# Substitutions in an antibody Fv against a YibL family protein

The target is a YibL family ribosome-associated protein from Enterobacterales.

Target sequence (residues carry no prefix): MKEKAEIKRLSDKLDALRRKEAGLLLQEIDSVTTHALDENRAEQEKLSAEIERLRAVQASHFSTKAQQLLKMPFSREITKKEQADMGSLKKAVRGIEVVHPMTALGREMGLKVVTGYAKKEF

Starting Fv (heavy chain H: and light chain L:, each numbered sequentially): VH: EVQLLESGGGLVQPGGSLRLSCAASGFTFSDIAMSWVRQAPGKGLEWVSSIISGDDKTYYADSVKGRFTISRDNSKNTLYLQMNSLRAEDTAVYYCARLYPGINSDPSASAVWGQGTTVTVSS VL: QAVLTQPASLSASPGASASLTCTLRAGLDVVFSPIYWYQQKPGSPPQYLLRYYTDSNKQQGSGVPSRFSGSKDASANAGILLISGLQSEDEADYYCMILDPIRAVFGGGTKLTVL

Computed backbone of the complex, before any changes:
Amino acid sequence: MKEKAEIKRLSDKLDALRRKEAGLLLQEIDSVTTHALDENRAEQEKLSAEIERLRAVQASHFSTKAQQLLKMPFSREITKKEQADMGSLKKAVRGIEVVHPMTALGREMGLKVVTGYAKKEF
Amino acid sequence: EVQLLESGGGLVQPGGSLRLSCAASGFTFSDIAMSWVRQAPGKGLEWVSSIISGDDKTYYADSVKGRFTISRDNSKNTLYLQMNSLRAEDTAVYYCARLYPGINSDPSASAVWGQGTTVTVSS
Amino acid sequence: QAVLTQPASLSASPGASASLTCTLRAGLDVVFSPIYWYQQKPGSPPQYLLRYYTDSNKQQGSGVPSRFSGSKDASANAGILLISGLQSEDEADYYCMILDPIRAVFGGGTKLTVL
Repeated sequence: MKEKAEIKRLSDKLDALRRKEAGLLLQEIDSVTTHALDENRAEQEKLSAEIERLRAVQASHFSTKAQQLLKMPFSREITKKEQADMGSLKKAVRGIEVVHPMTALGREMGLKVVTGYAKKEF
Repeated sequence: EVQLLESGGGLVQPGGSLRLSCAASGFTFSDIAMSWVRQAPGKGLEWVSSIISGDDKTYYADSVKGRFTISRDNSKNTLYLQMNSLRAEDTAVYYCARLYPGINSDPSASAVWGQGTTVTVSS
Repeated sequence: QAVLTQPASLSASPGASASLTCTLRAGLDVVFSPIYWYQQKPGSPPQYLLRYYTDSNKQQGSGVPSRFSGSKDASANAGILLISGLQSEDEADYYCMILDPIRAVFGGGTKLTVL
């Protein structure tokens, strides 16, 4: 998406600033180089903050429901029986919020476990 | 020959003050960043403070910020560390140093440490 | 987490080589960090050994033998001080240092014993 490409672009700029910083640190440290280092570090901080903001936006592409499920108090692996018969899992979890690896949301989030399941004990 | 010589160490009670001096010879401070580094007994090196030539920007370790003040007197080619509100954990040998060389540094002026002056903070 | 991590001790035989590591914490990248090395013998102040940024941008301290050299292991996020042809006088404490950006940060030091 747009966030992924922009994160790469800003990360490349950050790397360039880090190389410039290293070059300044290899010169005499005086009032001129100190000013340049301060400006460089300030720009690095701005780029780092924008990258973190963009990563948060990228994560927010998960639905509100997906974000809430990441905060549920438990998760468990799908049992071998459930893997063989997903219908039995659907029946067992009827009436609760459950995301598992084979749902569209579970695949989007890369889940390897069932989330939210334990509050309605099986 | 570049030399650094510290003085002003001694025994002081907690809450007391000391002023360390570092006389430099063989170079001038006006173009050189200078530092204080300390070493507690049996411990490693800890950077304390630096002063940058030109506009005399100063930098401090968090452990000493607000209590210590680095300064210099270019007419005397001398670096100072004013230490106030001393604590037991400030007990150390204090070194005056030019920690890092510049890009075209003369090897004799590149990086040099003084012999150190001992500060003991004890009741 | 400490900014720079060095092993507390290392032993090597006379004539052998010693490889002293200085590992930067997560969040710092050794590729962009010039690494400074200092030697300290008991009862003496530290002495500057060398600075290593890249093979084309490094500096040896005055009077420091060429058997002391710097390098980096980017995969380990570490600076390396190599001492070849170890001699008994190389028994000392060794410190690495970086600037961030003006504040100096030292590693905890490595005590090298030459058996």

All structures and binding changes described here are predictions of a computational model, not experimental observations.

(1) The first mutant combines H:I103M and L:Y53D. In the starting design, which is the initial reference, H:I103 of CDR-H3 rests against target L26 and Q27 and shares a backbone hydrogen bond with L26. L:Y53 of CDR-L2 covers A22 and L26. The modelled interaction gets much weaker, and the reference stands. No reliable pose emerges. A carboxylate probably suits the nonpolar helix surface poorly, although the effects of the two substitutions cannot be separated.

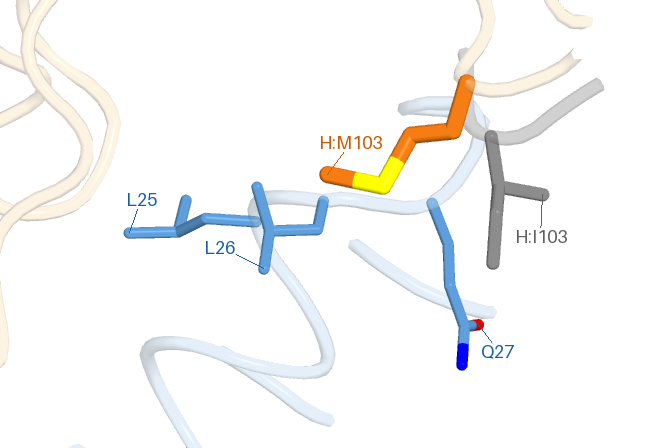
H:I103M is overlaid on the earlier pose, with the old side chain in gray, the new one in orange and target L25, L26 and Q27 in blue. Throughout, dashed lines are the polar contacts of just the one model drawn; the text follows the consensus of the predictions, so the two can differ.

(2) H:Y100F removes the hydroxyl from a CDR-H3 ring that lies against I29, in a target loop. This is predicted to weaken binding and is not kept. The mutant cannot be placed on the target with confidence, so contacts offer no explanation.

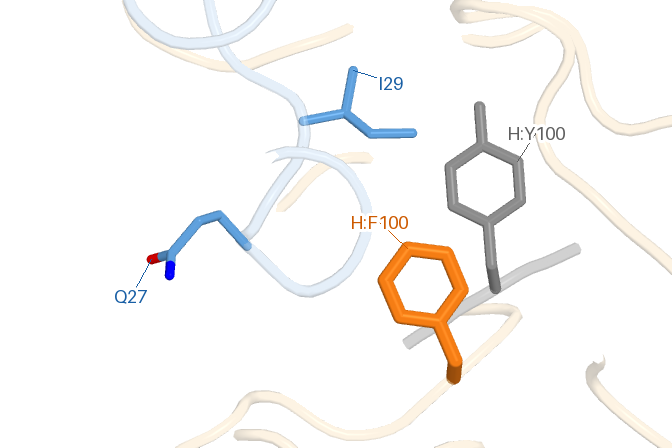
H:Y100F is shown beside target Q27 and I29.

(3) H:G102P puts a rigid proline in CDR-H3, where glycine only grazes L26, Q27 and E28. Predicted binding is essentially unchanged, and glycine stays. The proline brushes E28, while the salt bridge from H:R98 to E28 disappears, suggesting that this ion pair is dispensable.

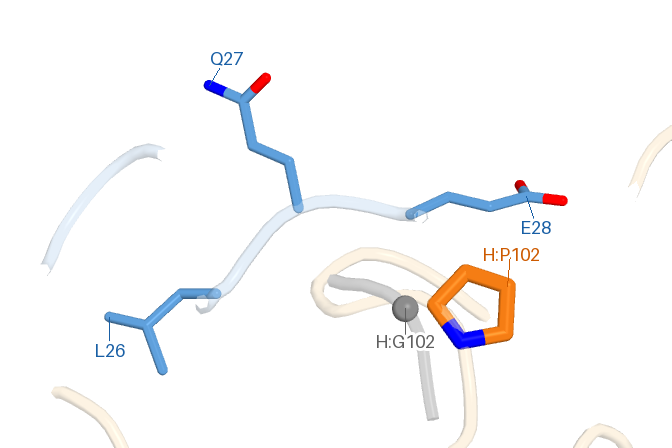
H:G102P is shown with target L26, Q27 and E28.

(4) L:P101Y replaces a CDR-L3 proline that sits against R41 on a target helix. The modelled interaction becomes far weaker, and the mutant is set aside. There is no dependable pose to inspect. Tyrosine may be too bulky here, or the loop may need proline to hold its shape.

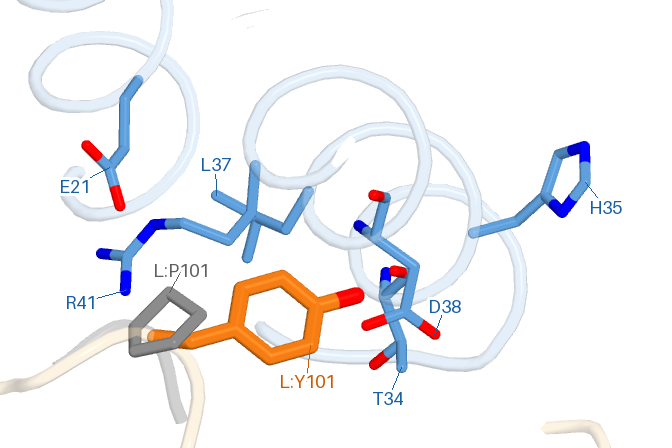
L:P101Y is overlaid on the earlier pose, near target T34, L37, D38 and R41.

(5) H:D55S and L:I102R are made together. H:D55 of CDR-H2 contacts S31, and L:I102 of CDR-L3 contacts L37. The pair is predicted to strengthen binding, and this mutant becomes the reference. L:R102 forms a salt bridge with D38, L:P101 gains contact with L37, and H:S55 scarcely reaches S31. Pairing a positive side chain with the acidic D38 is a plausible source of the gain, but this mutant alone cannot divide the credit.

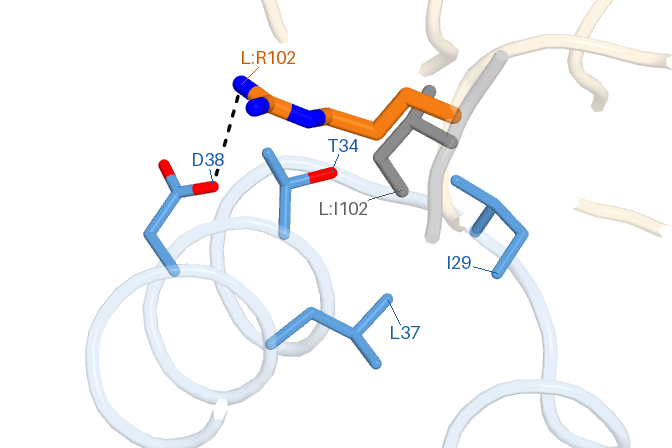
L:I102R is shown with target I29, T34, L37 and D38.

(6) L:P34L alters a CDR-L1 proline that lies against A22 and L26. A large loss of binding is predicted, so proline remains. Leucine touches A22, L25 and L26, but L:Y53 loses its contact with L26. The larger side chain probably disturbs a close fit around this helix, and the loop may also miss proline's rigidity.

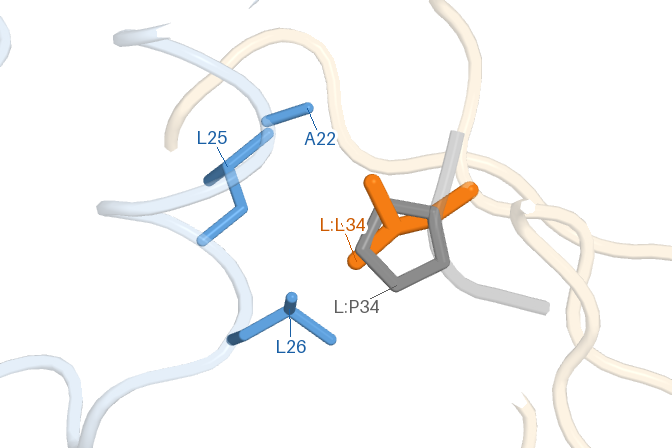
L:P34L is shown against target A22, L25 and L26.

(7) H:I103V shortens the CDR-H3 residue that contacts L26 and Q27 and hydrogen bonds to the L26 backbone. The modelled interaction holds about level, and the reference is retained. Valine rests against Q27 and E28, with a backbone hydrogen bond to E28. One set of contacts appears to replace another of similar value.

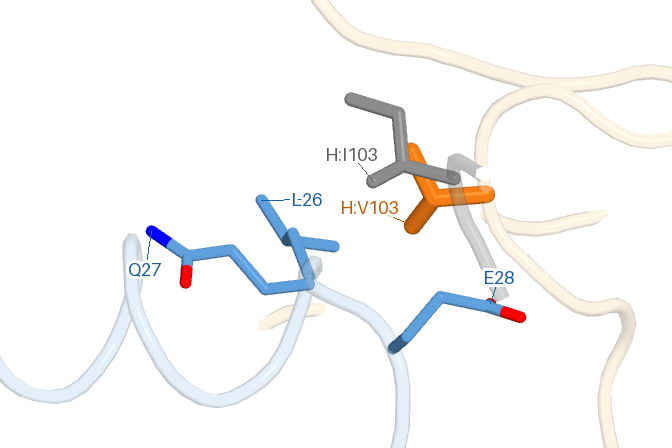
H:I103V is shown with target L26, Q27 and E28.

(8) L:N57M changes a CDR-L2 asparagine that makes only glancing contact with L26. The modelled interaction gets stronger, and the substitution joins the reference. Methionine packs against L26, and elsewhere H:I103 gains contact with E28. A flexible, nonpolar side chain probably covers the leucine better than a short, polar amide can.

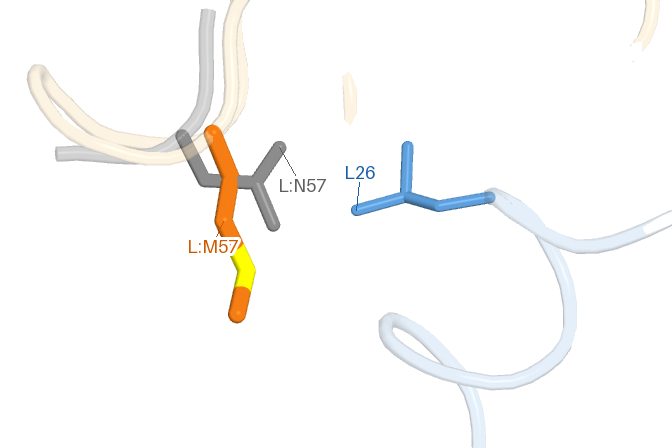
L:N57M is shown beside target L26.

(9) H:Y100T exchanges the CDR-H3 ring resting on I29 for a small, branched side chain. The substitution is predicted to strengthen binding and is carried forward. Threonine hardly touches I29, so direct contacts do not explain the gain. Tyrosine and threonine both have the hydroxyl that phenylalanine lacks, and a compact polar residue may suit the loop best, but neither is seen to hydrogen bond to the target.

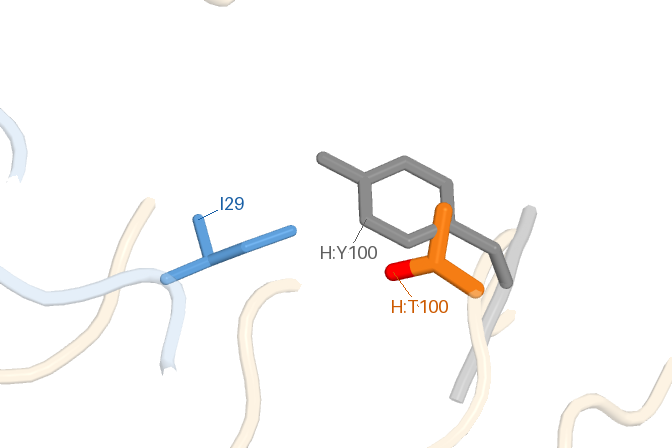
H:Y100T is shown beside target I29.

(10) L:R102I restores the original CDR-L3 isoleucine. In the current reference, the arginine lies against I29 and hydrogen bonds to T33 and T34 rather than pairing with D38. Predicted binding weakens, and arginine is kept. Isoleucine contacts T34 and H:S55 settles against S31, but H:I52 leaves I29 and H:S53 loses its hydrogen bonds to the backbone of I29 and S31. This single substitution shows that arginine contributes in its own right, probably through its reach and its hydrogen bond donors, which may also keep the target aligned with CDR-H2.

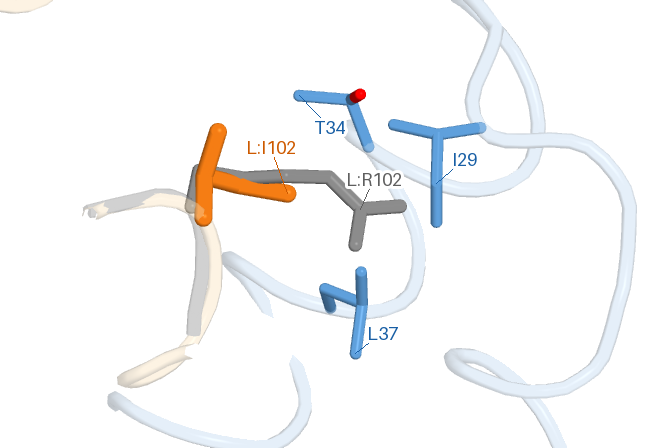
L:R102I is shown with target I29, T34 and L37, with the old binder overlaid on the new pose.

(11) H:G54A accompanies L:R102Q. The CDR-H2 glycine just brushes S31, while the arginine engages I29, T33 and T34. Together the substitutions weaken the modelled interaction, and neither is adopted. Alanine remains at the fringe of S31, glutamine contacts L37 and hydrogen bonds to D38, and H:K57 gains contact with T34. H:S53 again loses its bonds to I29 and S31. The resemblance to mutant 10 points toward the loss of arginine, although alanine may share responsibility.

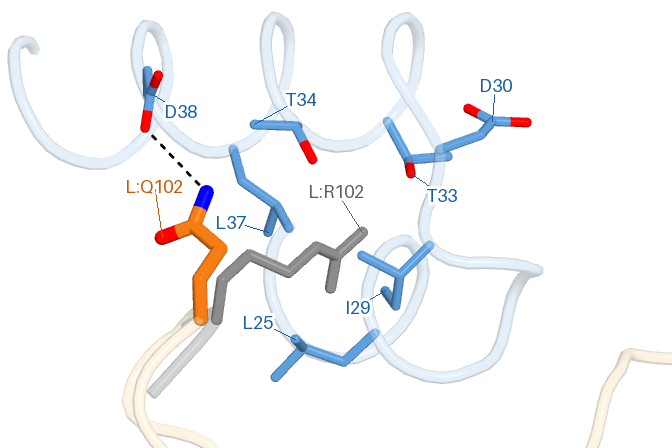
L:R102Q is shown among target I29, T33, T34, L37 and D38.

(12) H:S53K replaces a CDR-H2 serine that hydrogen bonds to the I29 backbone and, through its own backbone, to that of S31. The modelled interaction gets weaker, leaving the reference unchanged. Lysine lies against D30 without forming a salt bridge, and the hydrogen bonds are gone. A small hydroxyl side chain seems to allow a close approach to the target backbone that lysine cannot match, even beside an acidic residue.

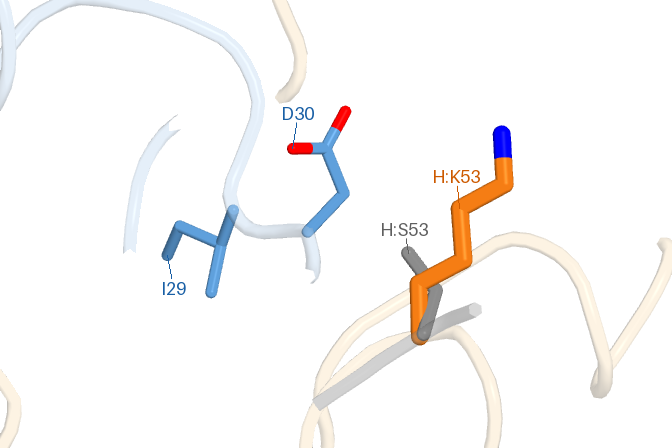
H:S53K is shown with target I29 and D30.

(13) H:Y59G in CDR-H2 is paired with H:G102I in CDR-H3. The tyrosine now only skims T34, and the glycine only skims E28. The pair is predicted to weaken binding greatly and is discarded. H:G59 has no persistent target contact, and H:I102 touches E28 only lightly. H:S53 loses its bonds to I29 and S31, and L:R102 comes away from I29. Removing a supporting ring, adding a bulky branch to a loop, or both may disturb these other contacts indirectly.

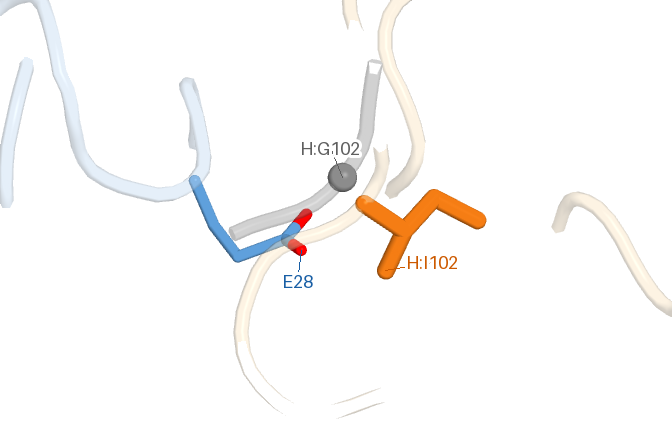
H:G102I is shown beside target E28.

(14) L:R51I and L:L99W change a framework arginine that contacts L26 and a CDR-L3 leucine that contacts L25. The computed interaction is weaker, and the reference stands. Isoleucine keeps the L26 contact, and tryptophan spans L25 and I29. New hydrogen bonds involving backbone atoms link H:G102 to E28, H:I103 to L26 and L:Y36 to L25, while those from H:S53 to I29 and from L:R102 to T33 are lost. The added contacts apparently fail to repay the disturbance, and neither substitution can be singled out.

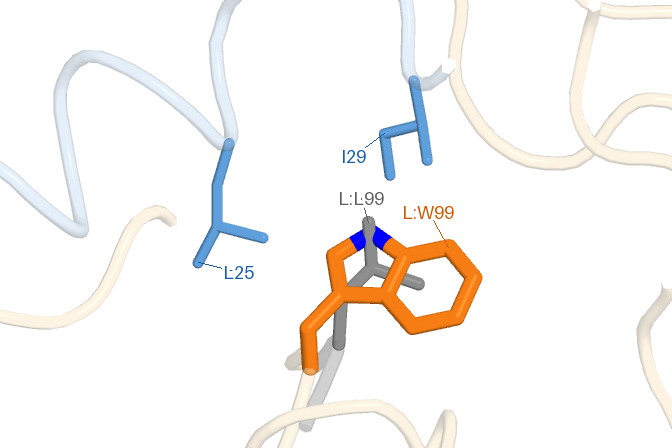
L:L99W is shown with target L25 and I29.

(15) H:Y59F removes the hydroxyl from the CDR-H2 tyrosine at the edge of T34. This is predicted to weaken binding, so tyrosine stays. Phenylalanine touches T34 just as lightly, but L:R102 trades its I29 contact for a salt bridge with D38, and H:S53 loses its bonds to I29 and S31. The hydroxyl may help organize the neighboring polar groups, and the salt bridge does not seem to compensate for their rearrangement.

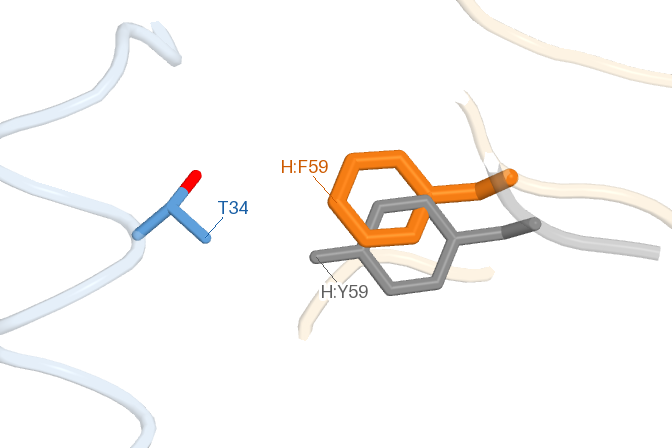
H:Y59F is shown beside target T34.

The best design overall is mutant 9, which carries H:D55S, H:Y100T, L:N57M and L:I102R. It is predicted to bind much more strongly than the starting Fv, and its interface is modelled with confidence.

Final Fv: VH: EVQLLESGGGLVQPGGSLRLSCAASGFTFSDIAMSWVRQAPGKGLEWVSSIISGSDKTYYADSVKGRFTISRDNSKNTLYLQMNSLRAEDTAVYYCARLTPGINSDPSASAVWGQGTTVTVSS VL: QAVLTQPASLSASPGASASLTCTLRAGLDVVFSPIYWYQQKPGSPPQYLLRYYTDSMKQQGSGVPSRFSGSKDASANAGILLISGLQSEDEADYYCMILDPRRAVFGGGTKLTVL

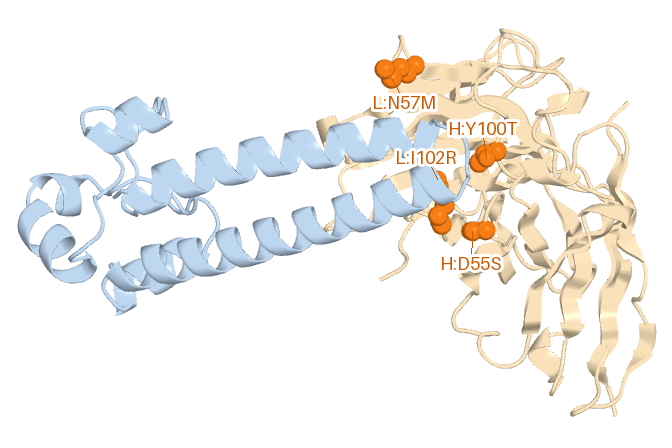
The final complex is shown with the target in pale blue, the binder in pale orange and the side chains that differ from the start as orange spheres.

Against this target, the predictions favor close nonpolar packing over the helical patch of A22, L25 and L26. L:P34, L:Y53, L:M57 and L:L99 supply it, with L:R51 also against L26 and L:F32 covering D15, R18 and R19. Along the adjoining loop, they favor a branched aliphatic residue at H:103 beside Q27 and E28, and threonine over an aromatic ring at H:100. H:A33 and H:I52 pack against I29, while serine at H:53 bonds to the backbone of I29 and S31.

On the following helix, the preferred contacts are more polar. Arginine at L:102 reaches T33 and T34, H:K57 pairs with D38, and L:D100 pairs with R41, while L:P101 lies against L37 and R41. The predictions disfavor bulky replacements for the prolines at L:34 and L:101, and loss of the tyrosine hydroxyl at H:59. They also disfavor changes that break the H:S53 hydrogen bonds, whose loss repeatedly accompanies weaker modelled binding even when new contacts form elsewhere.